The binder covers a largely polar surface of a bacterial DUF6998 domain-containing protein, where loops rich in glutamine, asparagine and basic residues meet short stretches of strand and helix. The binder is a 93-residue minibinder that presents its strands and loops to this patch. All structures and reported effects on binding come from computation, not experiment.

Target sequence: MNIEQMPFIIQELYSIVSVLEASFKGRKFTPHGHLAGSIGEVLASYYYDLELLPCSTKTHAAKTKDNKFVKIKVTQGKSIGISSKPDYLIVIKILPDGSIEEIYNGSGYLAWHNTGKTQRNGQRSISINKLNKLMEDMPINLRIPRVK

Starting binder, the first lead: MRLIVEARKTEDGKERFARVEIDGRVYEGPVEVEEEEDALFIYVRLGDRTLSIAIRFQENGYAEVDIKLVRGEEIEELEEAQVPVSNIRVVIE

Computed backbone of the complex, before any changes:
Amino acid sequence: MNIEQMPFIIQELYSIVSVLEASFKGRKFTPHGHLAGSIGEVLASYYYDLELLPCSTKTHAAKTKDNKFVKIKVTQGKSIGISSKPDYLIVIKILPDGSIEEIYNGSGYLAWHNTGKTQRNGQRSISINKLNKLMEDMPINLRIPRVK
Amino acid sequence: MRLIVEARKTEDGKERFARVEIDGRVYEGPVEVEEEEDALFIYVRLGDRTLSIAIRFQENGYAEVDIKLVRGEEIEELEEAQVPVSNIRVVIE
């Protein structure tokens, strides 16, 4: 699979979704479930030049060429849940046209230690507002370079 | 996925009991609910195991649903999916 074609393929998918939603107002055709997460990981791989890890890999979805391990979260909400401490965390929102908006890019440690309490299921929550605030002071050397 | 959670207090008011249906499969037991601003955490005791259901609402008419089975310190991921809110019913009394 040619990763260079993925933004185009995803944009075409979202264009089809847009046509369906315009034709059948009130019905949702937006990718969800496992598909939305997979789309997010593929898009992040393209935009940040990441190598995707096997689907069974715990904590991290991808890594850089210099072995920085990255957890990728896709969200359309006001918070995210994370259940393990990632080395690096990228949080994105997929826009209606299939492009991405970066919400967080940096230290997973910093995000993990700014979460709320640990729920009995191991999950911790952190708001998008808090992630935005952490990004205001995120050193450039803790960010994964966006190369596209 | 279709998710129904109906929880009611016992007659003595000391605990809640829930009936949970996940895609037609029914679970029943004592339940505890913890709320966050945009998320619900629902814990149904099933003997030595606990069924954990986390529902995180989003602005697009979907919620992120995470279902785990907890046994002591062991946590098994059963399902994680975006679910249309119209497929989710939660009544906690």

## Trial 1: position 59

Q: What does E59D do in a binder loop?

A: Predicted binding is essentially unchanged, and the starting design stays the current lead. The shorter acid keeps the backbone hydrogen bond to target Q76, which needs no particular side chain, and adds packing against target K78 without evident benefit.

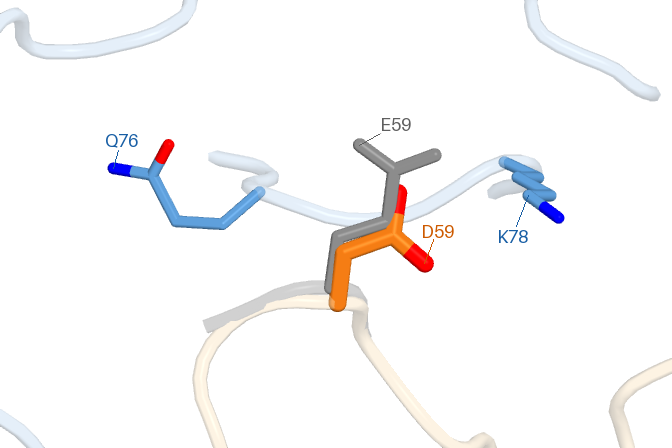
E59D beside target Q76 and K78, with the old side chain gray, the new one orange and target residues blue. Only one of the repeated predictions is pictured each time, with dashes for its possible hydrogen bonds; the description keeps to bonds found in a majority of the models.

## Trial 2: positions 34, 56, 60 and 62

Q: How does E34S/R56T/N60S/Y62Q fare?

A: It is far inferior by the score and yields no reliable pose. In the current lead, E34 forms a salt bridge with target K117, and R56 hydrogen-bonds to target S79, Q123 and S125. N60 rests on target Q76, and Y62 on target K28 and H32. Smaller replacements may fall short of these partners.

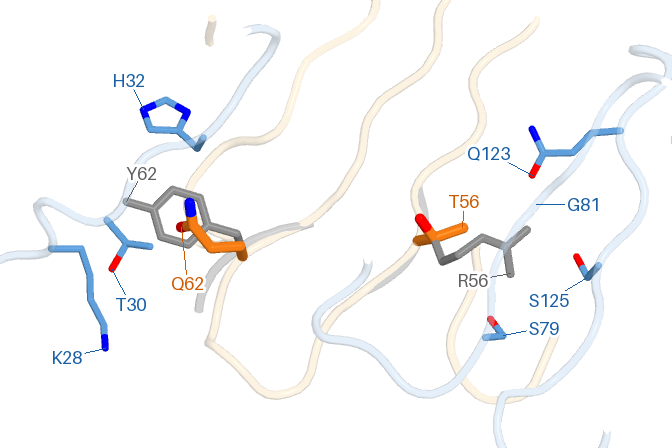
R56T and Y62Q, overlaid on the earlier pose, near target K28, H32, S79, Q123 and S125.

## Trial 3: position 81

Q: What follows from A81V on strand 7?

A: Predicted binding is improved, and this becomes the current lead. Alanine only grazes target G33, whereas valine packs against both G33 and H34. Its branched side chain probably fills space beside the glycine, and valine also suits a strand.

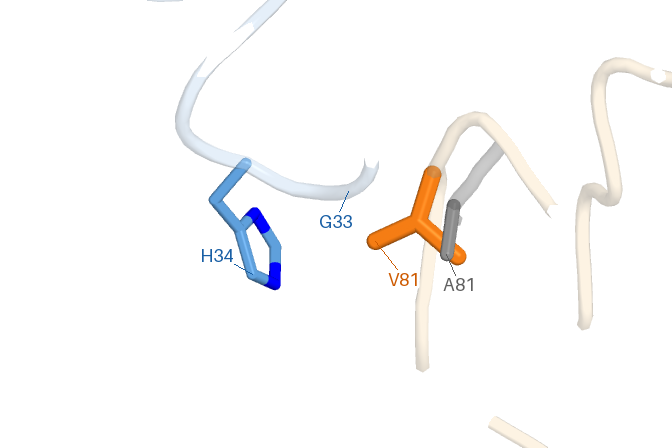
A81V beside target G33 and H34.

## Trial 4: positions 59, 75 and 82

Q: How does E59D/I75W/Q82V compare with the current lead?

A: It is predicted to weaken binding greatly, leaving no trustworthy pose. The original I75 lies against target N121, while Q82 packs on target H32 and pairs its backbone with G33. E59D alone was harmless by the score, which suggests the other mutations or the combination are responsible.

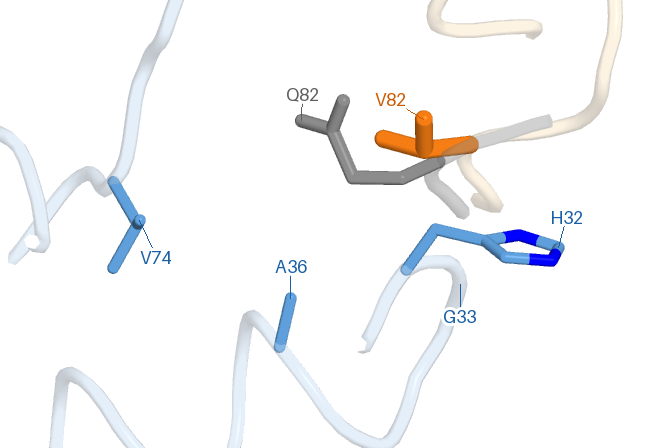
Q82V near target H32, G33 and A36.

## Trial 5: position 82

Q: What does Q82V do alone?

A: Predicted binding is reduced. Valine makes backbone hydrogen bonds with target H32 and G33 but lacks glutamine's packing on H32. Elsewhere, binder Q58 loses its hydrogen bond to the backbone of target Q76. Either loss might matter in this setting.

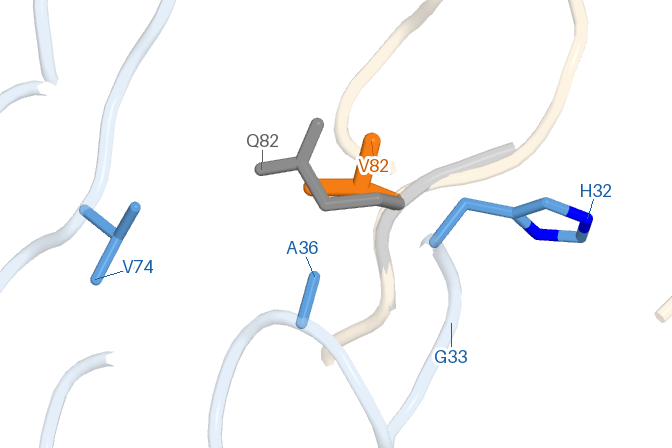
Q82V with target H32, G33 and A36.

## Trial 6: position 68

Q: What is the effect of K68R on strand 6?

A: It is predicted to be harmful. Both side chains are positive, hydrogen-bond to target S83 and the N121 backbone, and pack on N121. The contacts therefore do not explain the difference.

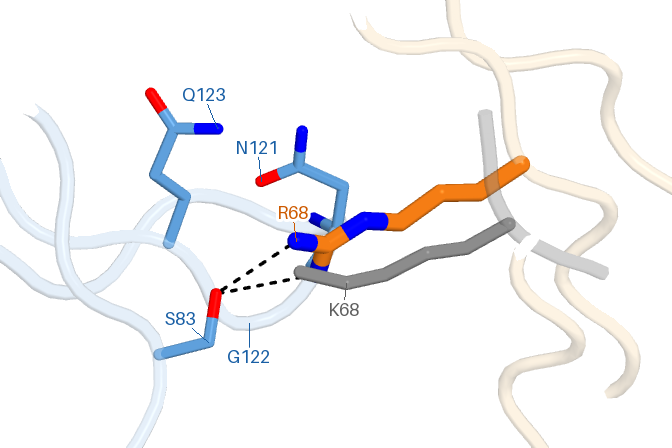
K68R beside target S83 and N121.

## Trial 7: positions 34, 41, 56 and 75

Q: Where does E34H/F41Q/R56K/I75V stand?

A: Predicted binding is sharply reduced, with no dependable pose. The mutations remove the acid facing target K117 and the ring lying on target Q119, N121 and Q123, and trim another contact with N121. Lysine keeps R56's charge but lacks its broad hydrogen-bonding group. No single cause can be separated out.

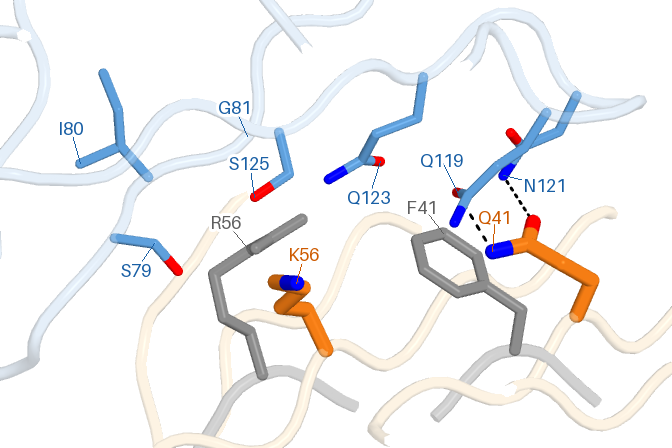
R56K and F41Q near target S79, Q119, N121, Q123 and S125.

## Trial 8: positions 25, 54, 59 and 62

Q: What comes of R25E/A54S/E59D/Y62F?

A: It is superior by the score, and all four mutations enter the current lead. S54 supplies a hydrogen bond to target Q123, which alanine only brushed. F62 gives up tyrosine's hydrogen bond to the target T30 backbone, but keeps packing on T30 and H32 and adds K28. D59 retains the loop's contacts, and position 25 has no stable contact either way. The added hydrogen bond and packing are plausible contributors, though neither is tested alone.

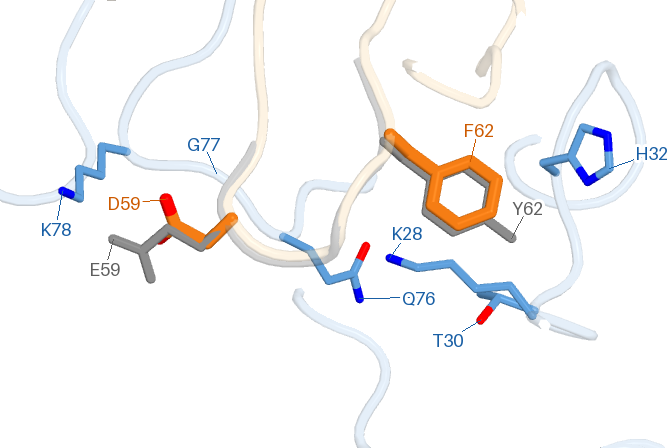
Y62F and E59D with target K28, T30, H32, Q76 and K78.

## Trial 9: positions 59, 64 and 68

Q: How does the binder respond to D59E/E64R/K68G?

A: The set is predicted to be very harmful, and no convincing pose emerges. E64R puts a positive charge where a salt bridge with target K73 had been. K68G removes the side chain reaching target S83 and N121. Both seem likelier causes than restoring glutamate at 59.

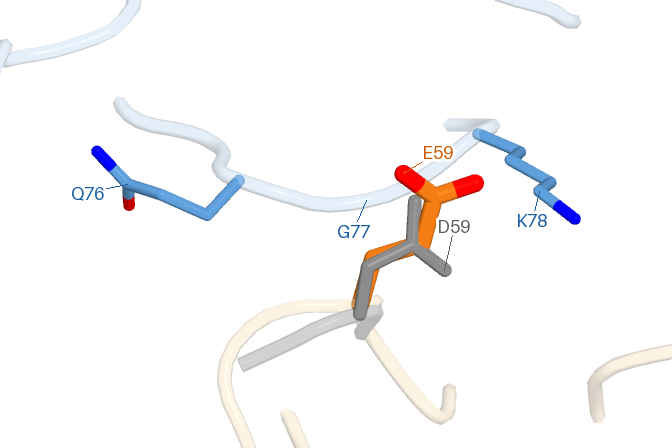
D59E, overlaid on the earlier pose, near target Q76, G77 and K78.

## Trial 10: positions 32, 41, 54 and 56

Q: What happens with E32N/F41M/S54G/R56M?

A: Predicted binding is greatly reduced. N32 loses the salt bridge to target R120, and G54 the hydrogen bond to target Q123. Both methionines still pack near target Q119, but M56 cannot reproduce arginine's hydrogen bonds. The pose shifts, and binder E36 and D38 lose hydrogen bonds too, although E36 gains a salt bridge with target K117. Packing appears a poor substitute for this polar network.

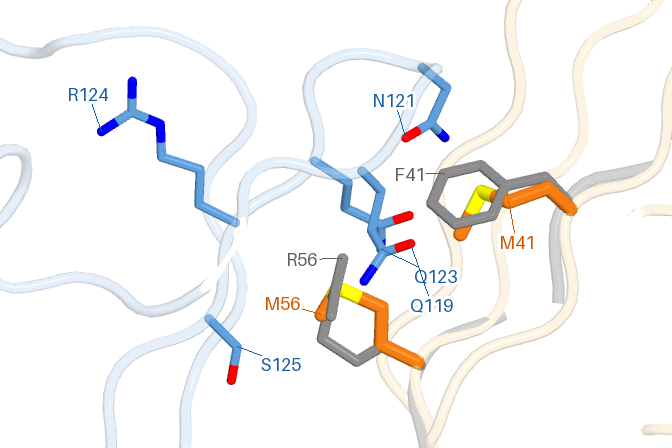
R56M and F41M near target Q119, N121, Q123 and S125, with the old binder overlaid on the new pose.

## Trial 11: position 68

Q: What does K68R do in the current lead?

A: It is again inferior by the score. Arginine preserves lysine's contacts with target S83 and N121. Its bulkier tip may fit less comfortably, but the contacts reveal no reason.

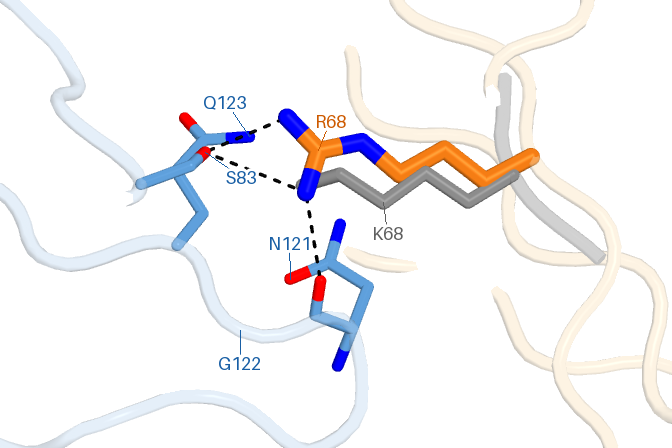
K68R next to target S83 and N121.

## Trial 12: positions 58, 59, 68 and 80

Q: How does Q58I/D59V/K68R/E80P perform?

A: It is predicted to weaken binding substantially. I58 still packs on target Q76 and G77 but loses the hydrogen bond to Q76, which V59 scarcely reaches. R68 has no lasting contact. P80 forfeits the salt bridge to target K73, and proline may distort the strand. New contacts from binder E77 and L78 evidently do not compensate.

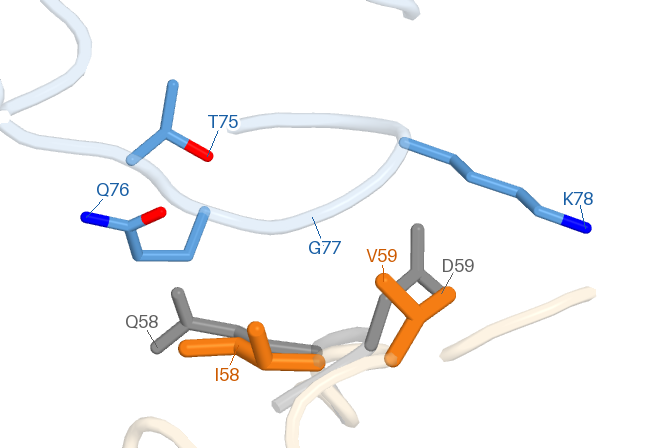
Q58I and D59V beside target Q76, G77 and K78.

## Trial 13: positions 38, 41, 59 and 84

Q: What results from D38Y/F41S/D59Q/P84N?

A: It is far inferior by the score, and its pose is uncertain. In the current lead, D38 hydrogen-bonds to target S79, F41 covers target Q119 and Q123, D59 meets target Q76 and K78, and P84 rests on target H32. Disturbing so many sites together may be too much.

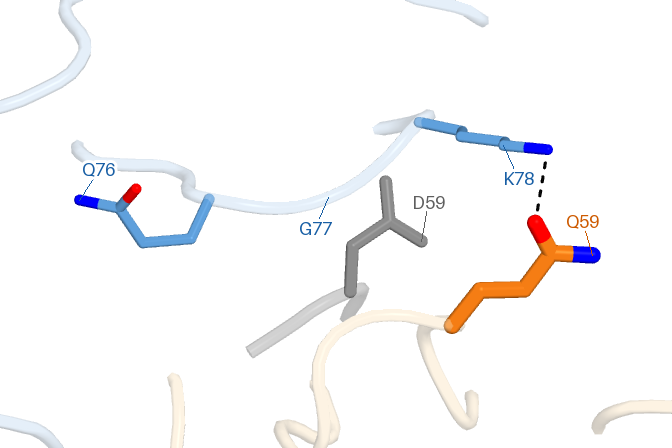
D59Q near target Q76, G77 and K78.

## Trial 14: position 75

Q: What does I75W do by itself?

A: It is predicted to be harmless but brings no clear gain, so the current lead keeps isoleucine. Tryptophan trades packing on target N121 for packing on target S83, suggesting room here for a larger hydrophobic group.

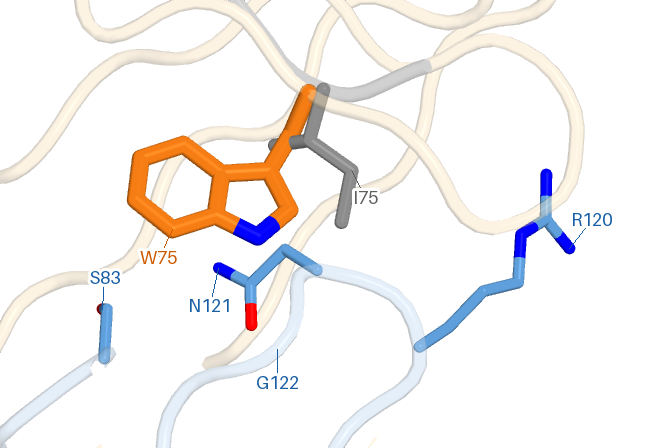
I75W near target S83 and N121.

## Trial 15: positions 41, 58 and 81

Q: How does F41Y/Q58N/V81A turn out?

A: Predicted binding is much reduced, and no pose is credible. V81A reverses the earlier mutation that added packing on target G33 and H34. Y41 adds a hydroxyl near target Q119 and Q123, and N58 shortens the side chain reaching target Q76. Their separate effects are unknown.

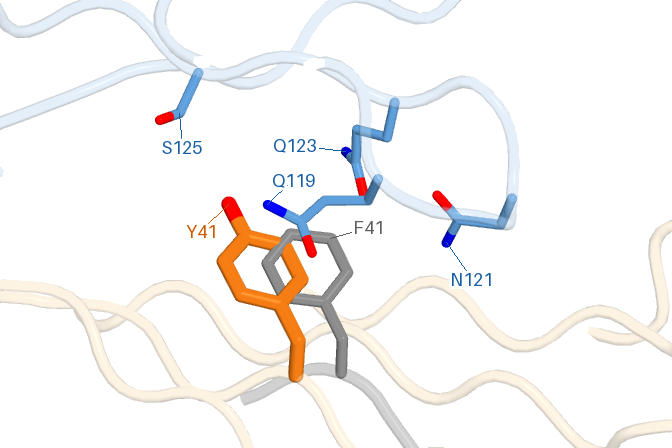
F41Y near target Q119, N121 and Q123.

## Trial 16: positions 34, 67 and 82

Q: What is the outcome of E34S/I67L/Q82V?

A: It is predicted to strengthen binding and becomes the current lead. S34 gives up the salt bridge with target K117 but still hydrogen-bonds to target Q119. Neither residue at 67 contacts the target consistently. V82 keeps the backbone pairing with target G33 and, unlike in trial 5, packs on H32. Binder E80 gains a backbone hydrogen bond to target H34, while binder Q58 loses its bond to target Q76. Since Q82V alone was unfavorable by the score in an earlier lead, its effect may depend on the surrounding sequence.

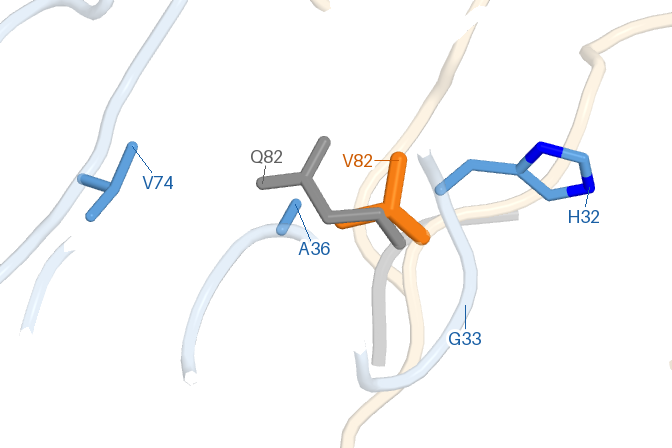
Q82V alongside target H32, G33 and A36.

## Trial 17: positions 41, 56, 64 and 82

Q: What does F41W/R56H/E64K/V82D bring?

A: It is predicted to be severely harmful, with no reliable pose. W41 enlarges the ring on target Q119 and Q123, and H56 probably cannot span target S79, Q123 and S125. K64 faces the like charge of target K73, while D82 replaces hydrophobic packing on target H32 with an acid. Any of these could contribute.

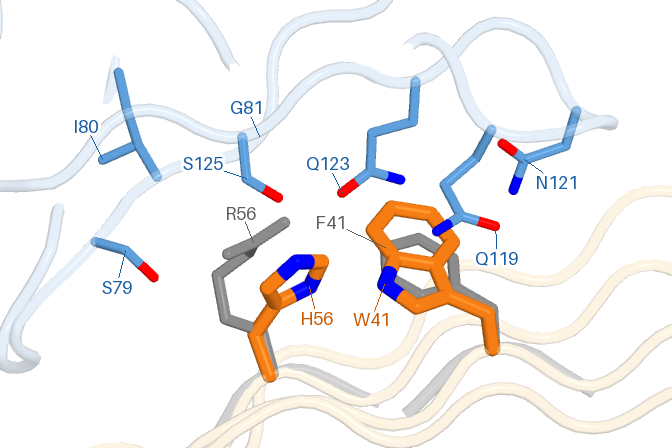
F41W and R56H, overlaid on the earlier pose, near target S79, Q119, Q123 and S125.

## Trial 18: positions 43, 79 and 83

Q: How does Y43F/E79L/V83S compare?

A: Predicted binding is markedly reduced. F43 still packs on target R120 but, lacking the hydroxyl, loses hydrogen bonds to target Q119 and the R120 backbone. L79 loses the hydrogen bond to target H34, and S83 drops a marginal contact with target H32. Binder S52 and S54 also lose their bonds to target N121. These polar losses probably account for much of the decline.

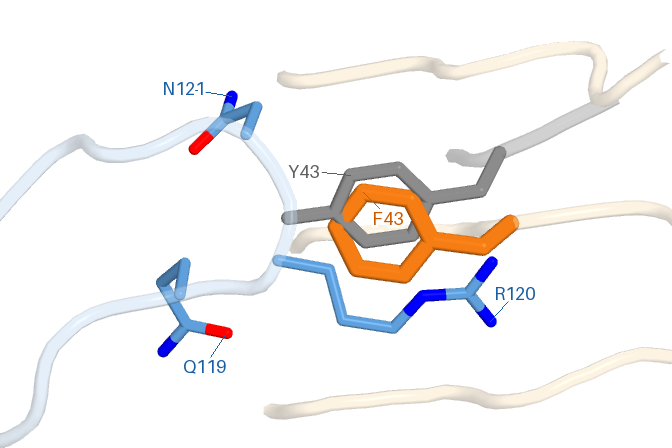
Y43F beside target Q119, R120 and N121.

## What this target wants

The best design comes from trial 16 and carries R25E/E34S/A54S/E59D/Y62F/I67L/A81V/Q82V. It is far superior to the start by the score, with a confidently predicted interface.

Final binder: MRLIVEARKTEDGKERFARVEIDGEVYEGPVEVSEEEDALFIYVRLGDRTLSISIRFQDNGFAEVDLKLVRGEEIEELEEVVVPVSNIRVVIE

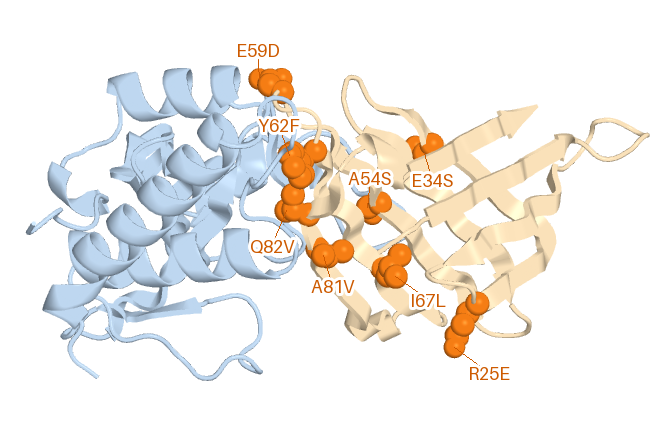
The final complex, with the target pale blue, the binder pale orange and side chains that differ from the start as orange spheres.

The predictions favor a hydrogen-bonding network around target Q119 to S125, supplied by binder S34, E36, Y43, S52, S54, R56 and K68, with F41 packed alongside. Lysine is preferred to arginine at 68. Every variant replacing F41 or R56 is far inferior by the score, though each carries other mutations too.

They also favor acids opposite the target's basic residues: binder E32 at R120, E64 and E80 at K73, and D59 at K78, although glutamate serves about equally at 59. Along target T30 to H34, the favored design combines hydrophobic packing from binder F62, V81 and V82 with backbone pairing and a hydrogen bond from E79. Valine at 81 is the one gain isolated by a single mutation, and position 75 tolerates extra bulk.

Judging from combined mutations, the predictions discourage positive charge opposite target K73, proline at binder position 80, and replacing the network's hydrogen-bonding side chains with nonpolar ones.